# Fitting a minibinder to a Gilvibacter TonB-dependent receptor

The target is a TonB-dependent receptor from Gilvibacter, possibly just one domain of it: MLSLFANPVFAQARTVSGVVSSTDGPLEGATVILKGSLDYVITDEDGKFEFPRELNKDDVLLITALGLEDAEVVIEADTNFISPILADDPVVIIAALRTEPSKKSQQPEQQ

The starting binder is a helical protein of 74 residues: NEEEEAEVNFMERMANHFINQFERFKKKEKDPERIERYKERAIKHMERFASFFENDELQDVIDEFRRRLDEASQ

The predicted pose of the binder on its target:
Amino acid sequence: MLSLFANPVFAQARTVSGVVSSTDGPLEGATVILKGSLDYVITDEDGKFEFPRELNKDDVLLITALGLEDAEVVIEADTNFISPILADDPVVIIAALRTEPSKKSQQPEQQ
Amino acid sequence: NEEEEAEVNFMERMANHFINQFERFKKKEKDPERIERYKERAIKHMERFASFFENDELQDVIDEFRRRLDEASQ
């Protein structure tokens, strides 16, 4: 009975590493921070990081990069490597592509 | 105190990191609208980081960061 709940998976703090990407590939200079703490790391030119302290199950990493939406990753008991993907800024691209419809020889109603 | 000092130092390191990234971005990007969006997102990230802590001094760090971004964007 006690053995199933007595497994101390929470006691196995370990180093977590990973690669932060956008839809365009690995992201250099992304910030990975342990939520609610002062511990962080910045990704290298290949988007790689190794978090500077051991993490436990249910710790939350906040991943940020300039110009992108942030992401949160919750550490699981067996997490050693993560590959978060941050979203680009698609609103700017969509706005730039939406132009007036092509003109026809005549338009009966136009605003 | 020492805890609040560490929080300020963390935020200042983040601000320096974001300023350096913004300066590299600005060398290649000349569209004023994209530059302003980058500045707005940088401020949002700093505010998100400050929200982890109960420290009145962090707003001063963010206010100085805004000033630095404005200077860097000239």
């Amino acid at each position: 009975m006690l053995s199933l709940f007595a497994n101390p998976v929470f006691a196995q703090a370990r180093t977590v590493s990973g690669v932060v990407s956008s839809t365009d590939g690995p992201l250099e200079g992304a910030t990975v921070i342990l939520k609610g703490s002062l511990d962080y790391v910045i990704t290298d030119e290949d988007g790689k990081f190794e978090f500077p302290r051991e993490l436990n199950k249910d710790d939350v990493l906040l991943i940020t990069a300039l110009g992108l939406e942030d992401a949160e990753v919750v550490i699981e008991a067996d997490t050693n490597f993560i590959s978060p993907i941050l979203a680009d800024d698609p609103v700017v691209i969509i706005a730039a592509l939406r132009t007036e419809p092509s003109k026809k020889s005549q338009q009966p109603e136009q605003q | 105190n020492e805890e609040e000092e560490a929080e300020v130092n963390f935020m200042e390191r983040m601000a320096n990191h974001f300023i350096n990234q913004f300066e590299r971005f600005k060398k290649k990007e000349k569209d004023p609208e994209r530059i302003e969006r980058y500045k707005e997102r940088a401020i949002k990230h700093m505010e998100r980081f400050a929200s982890f802590f109960e420290n009145d001094e962090l707003q001063d760090v963010i206010d100085e960061f805004r000033r630095r971004l404005d200077e860097a964007s000239q």

The site spans the target's strands and loops. Ile33, Leu38, Tyr40, Leu62 and Leu66 offer hydrophobic surface, Gly29 and Gly67 offer backbone, and Glu28, Glu69, Asp70 and Glu72 bring negative charge. The binder faces them with its first two helices.

All structures and outcomes here are predictions, not measurements, and real binding may differ. Each design is built on and compared with the best one so far, called the parent.

## The two facing helices

What is the verdict on E7V, M14T, F18W and R34L together?

Result: detrimental to predicted binding. In the binder's first helix, Met14 rests against the target's Thr31 and Tyr40, while the shorter Thr14 makes no lasting contact. Trp18 adds the target's Thr64 to the Leu66 contact of Phe18, and positions 7 and 34 contribute little either way. Lost packing at 14 may be the cost, but no swap is isolated.

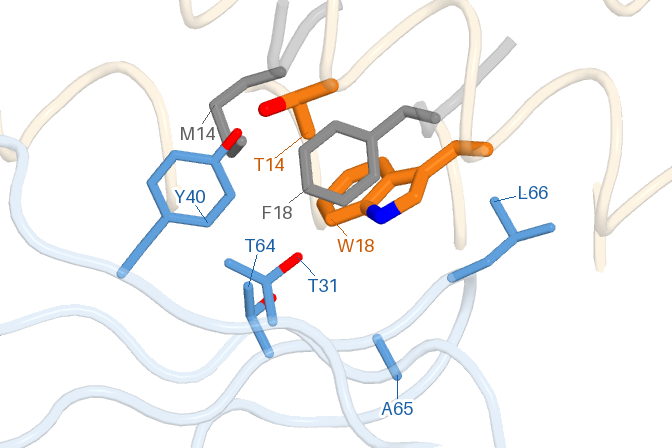
F18W and M14T near the target's Thr31, Tyr40, Thr64 and Leu66, with old side chains gray, new ones orange and target residues blue. Each close-up shows one of several predicted models, with close polar atoms joined by dashes; only those that persist from model to model count as bonds in the text.

Will E7P let the binder engage the target more strongly?

Result: no, less strongly in the prediction. Both glutamate and proline only graze the target's Leu38, though the binder's distant Lys44 loses its salt bridge to the target's Glu69. Proline lacks the backbone NH that helices use for hydrogen bonding, so it may unsettle the first helix.

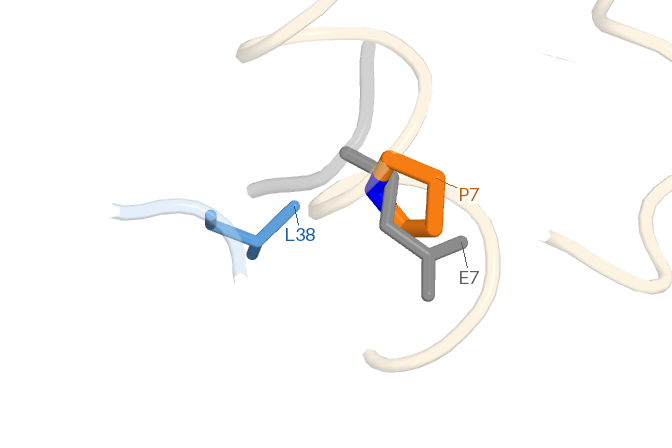
E7P beside the target's Leu38.

Do F10L and R34F give the binder better affinity than the parent has?

Result: no, far poorer predicted affinity. The parent's Phe10 lies against the target's Ile33, Leu38 and Tyr40, while its Arg34 has no stable contact. The variant cannot be placed reliably on the target. Leucine may cover that hydrophobic patch less well than a ring, though R34F could also matter.

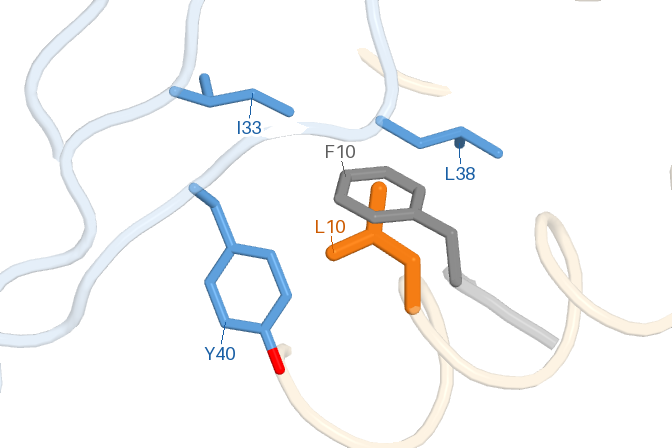
F10L among the target's Ile33, Leu38 and Tyr40.

Does R48K leave the binder's affinity intact?

Result: no, predicted affinity drops. On the second helix, Arg48 leans on the target's Leu62 and pairs with its Asp70 and Glu72. Lysine keeps Leu62 and Asp70 but loses Glu72. Arginine's broad charged tip probably spans the acids better, even with the target's positive Lys35 nearby.

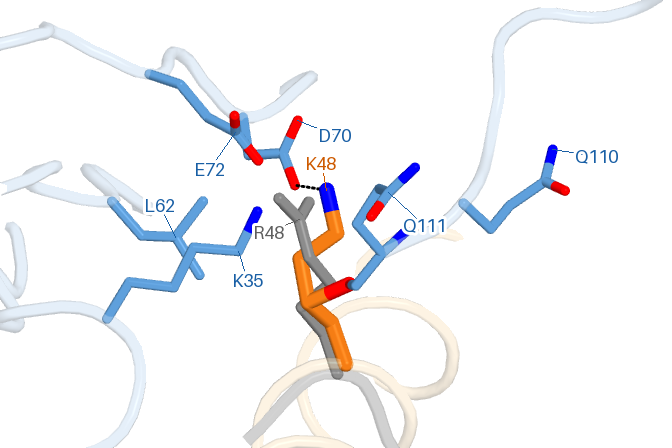
R48K with the target's Lys35, Leu62, Asp70 and Glu72.

Does a variant with Q21M and F52W outperform the parent at binding?

Result: yes, it is predicted to outperform, and becomes the parent. Gln21 touches the target's Leu66, whereas Met21 settles against its Gly29. Trp52 meets the same target residues as Phe52: Ile33, Lys35, Gly36 and Leu62. A larger ring may cover them more fully, but either swap could be responsible. The salt bridge from binder Lys44 to target Glu69 disappears here too, so it seems dispensable.

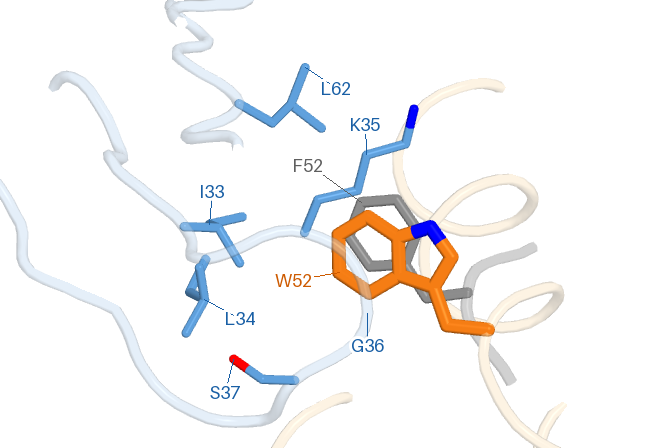
F52W against the target's Ile33, Lys35, Gly36 and Leu62.

Say we engineer F10Y, R24E, R37F and H45N into the binder. Gain, loss or no real change?

Result: a large predicted loss. No dependable binding geometry emerges. Tyr10 adds a hydroxyl to a ring that sat on hydrophobic surface, Glu24 puts an acid where arginine paired with the target's Glu28, and Asn45 replaces a histidine lying against the target's Thr64 and Asp70. Arg37 has no regular partner to lose. Several explanations are plausible, and this design cannot separate them.

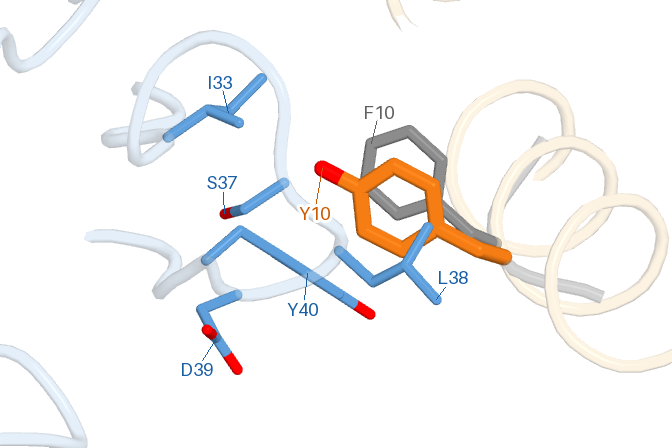
F10Y laid onto the parent's pose, near the target's Ile33, Leu38 and Tyr40.

## Around the target's Leu66 loop

What is the verdict on F18I?

Result: beneficial in the prediction, so Ile18 is carried forward. The parent's Phe18 only brushes the target's Thr31, Thr64 and Leu66, and isoleucine holds no consistent contact at all. The contacts do not explain the gain. A smaller side chain may let the helices seat better, which would fit the earlier setback with Trp18.

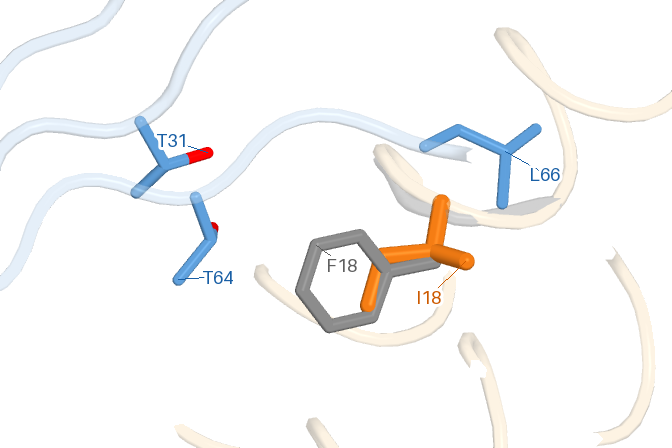
F18I near the target's Thr31, Thr64 and Leu66.

Will R24Y and A42L let the binder engage the target more strongly?

Result: no, much less strongly in the prediction. Tyr24 gives up arginine's salt bridge to the target's Glu28 and finds no replacement. Leu42 presses against the target's Leu66, which alanine only skims. The missing charge pair could be the problem, as could crowding at 42.

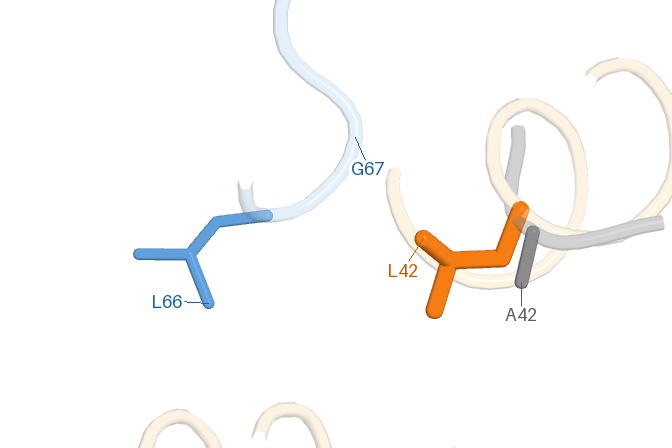
A42L beside the target's Leu66 and Gly67.

Do R41L and A42K give better affinity than the parent has?

Result: no, predicted affinity is far poorer. The parent's Arg41 lies on the target's Gly67 and pairs with its Glu69. Leucine cannot make that pair, and Lys42 brings length and charge beside the target's hydrophobic Leu66. The variant has no trustworthy placement. Enlarging Ala42 has again accompanied a large loss, though never on its own.

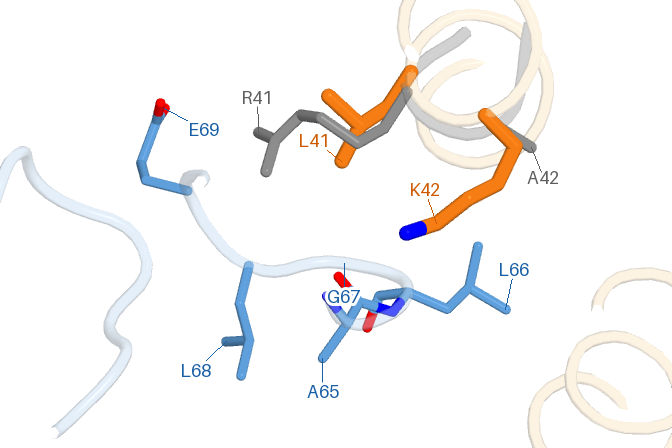
R41L and A42K laid onto the parent's pose, along the target's Leu66, Gly67 and Glu69.

## From the target's Leu38 to Gly29

Does F10K leave the binder's affinity intact?

Result: no, predicted affinity drops sharply. Phe10 covers the target's Leu38 and Tyr40 in this parent, but lysine keeps only Leu38. Nearby contacts rearrange, and the binder's His17 trades its hydrogen bond to the target's Gly29 for one to Thr31. This lone swap suggests that the patch prefers phenylalanine's flat, nonpolar ring, consistent with the leucine and tyrosine designs.

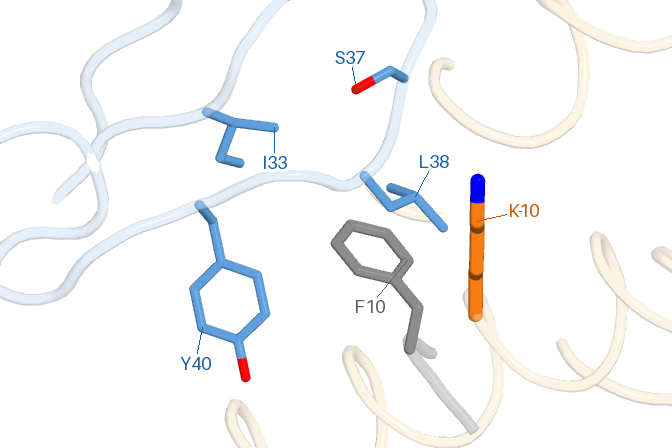
F10K near the target's Ile33, Leu38 and Tyr40.

Does the H17V variant outperform the parent at binding?

Result: no, it is predicted to underperform by a wide margin. His17 touches the target's Gly29 and Ile42 and hydrogen bonds to the Gly29 backbone. Valine retains only Ile42. Short and without a polar side-chain atom, it cannot replace a bond that probably helps position the first helix.

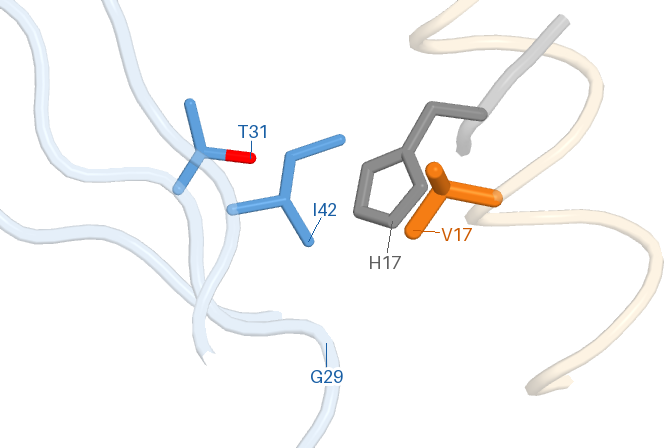
H17V with the target's Gly29, Thr31 and Ile42.

## The third helix and the edges of the site

Say we engineer S73A into the binder. Gain, loss or no real change?

Result: a predicted gain, and Ala73 joins the parent. Neither residue has lasting contact with the target from this spot in the third helix. Elsewhere, binder Arg13 gains a hydrogen bond to target Tyr40, and binder Phe49 regains contact with target Leu62. Alanine favors helices more than serine does, so the benefit may be indirect.

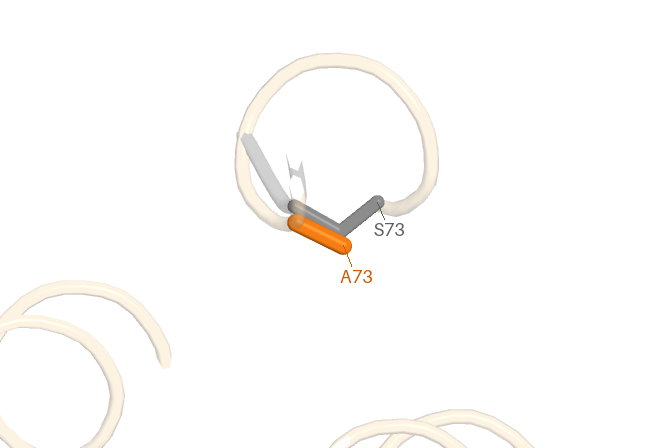
S73A, with no target residue close enough to be drawn.

What is the verdict on R37M, R41L, R48P and F53I together?

Result: strongly detrimental to predicted binding. The binder shifts, and Met37 reaches the target's Val91, Val92 and Ala95, outside the original site. Leu41 loses the salt bridge to the target's Glu69, while Ile53 keeps phenylalanine's contact with its Leu38. Pro48 abandons the target's Leu62, Asp70 and Glu72 and may kink the second helix, making it a likely but unproven culprit.

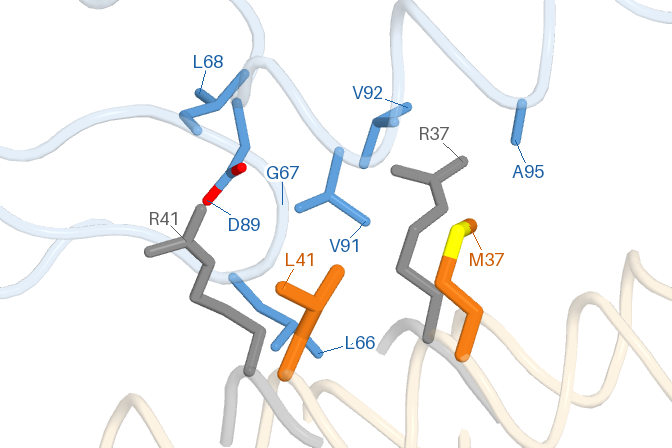
R41L and R37M near the target's Leu66, Gly67, Val91, Val92 and Ala95.

Will R13N let the binder engage the target more strongly?

Result: no, about as strongly in the prediction, and the parent keeps Arg13. Arginine hydrogen bonds to the target's Tyr40, which the shorter asparagine scarcely reaches. That bond appears to be worth little, perhaps because water can take its place.

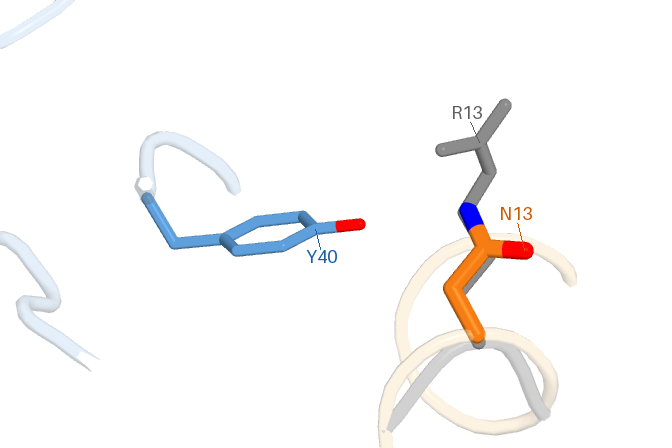
R13N beside the target's Tyr40.

## The target's Gly29 and Gly67 loops

Does M21Y give better affinity than the parent has?

Result: no, far poorer predicted affinity. Tyrosine keeps methionine's contact with the target's Gly29 and adds its Leu66, but the binder's Phe25 loses Leu66 and its Arg13 loses the bond to the target's Tyr40. A rigid ring may disturb a space that flexible methionine fits comfortably.

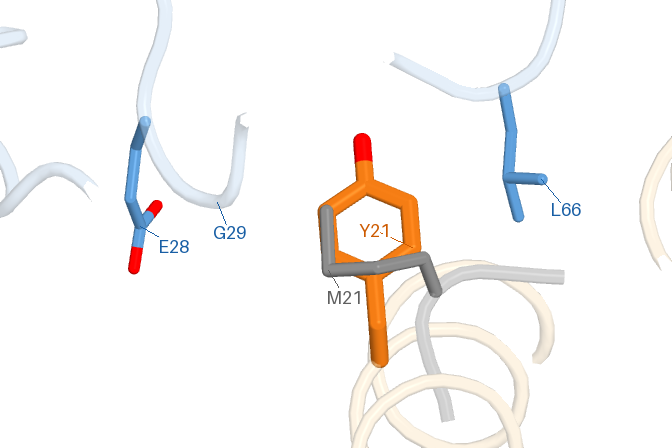
M21Y near the target's Glu28, Gly29 and Leu66.

Do M14L, E29D, R41F and F49Y leave the binder's affinity intact?

Result: predicted affinity actually increases, and all four swaps are kept. Phe41 exchanges the salt bridge to the target's Glu69 for packing along its Leu66, Gly67 and Leu68. Tyr49 retains phenylalanine's contacts with the target's Ile33, Leu62 and Thr64, adding a hydrogen bond to Thr64. Leu14 keeps the target's Tyr40 but loses Thr31, and the binder's loop residue 29 stays off the interface.

The changes at 41 and 49 are plausible contributors, though neither is isolated. Losing Arg41's charge pair is evidently tolerable here, so it may not explain the R41L designs.

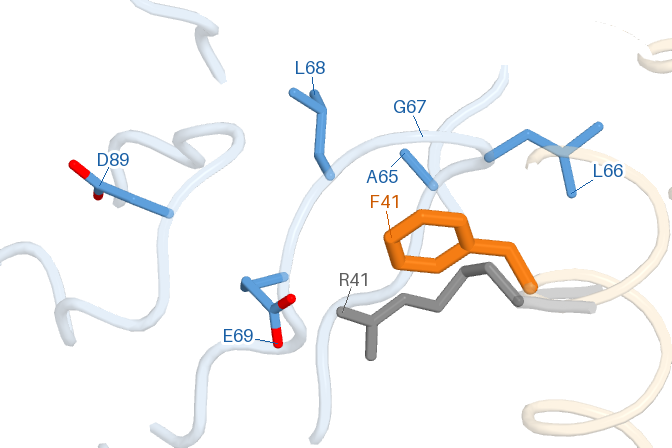
R41F along the target's Leu66, Gly67, Leu68 and Glu69.

## What this target wants

That last design is the best overall, with a confidently modelled interface and far better predicted binding than the start. It carries M14L, F18I, Q21M, E29D, R41F, F49Y, F52W and S73A.

Its sequence: NEEEEAEVNFMERLANHIINMFERFKKKDKDPERIERYKEFAIKHMERYASWFENDELQDVIDEFRRRLDEAAQ

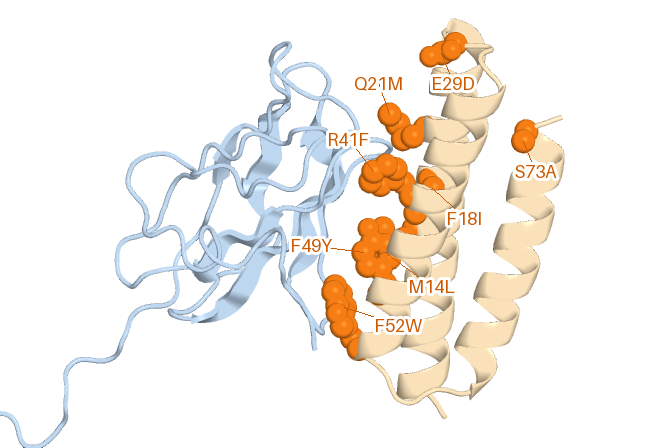
The final complex, with the target pale blue, the binder pale orange and side chains that differ from the start as orange spheres.

The predictions favor hydrophobic packing held in place by well-positioned polar groups. Single swaps give the clearest evidence: binder Phe10 for the target's Leu38 and Tyr40 patch, His17 for its Gly29 backbone, and Arg48 for its Asp70 and Glu72. At binder positions 18 and 21, isoleucine and methionine do better than the aromatic rings tried.

With less certainty, the predictions favor aromatics along the binder's second helix: Phe41 on the target's Leu66 loop, Tyr49 at its Thr64, and Trp52 over its Ile33 and Leu62. They also lean toward a small side chain at binder position 42, leucine or methionine at 14, and Arg24 opposite the target's Glu28.

The changes they disfavor are proline within the binding helices, charge at position 10, loss of the hydrogen bond at 17, and extra bulk at 18 or 21, even when that bulk touches more of the target.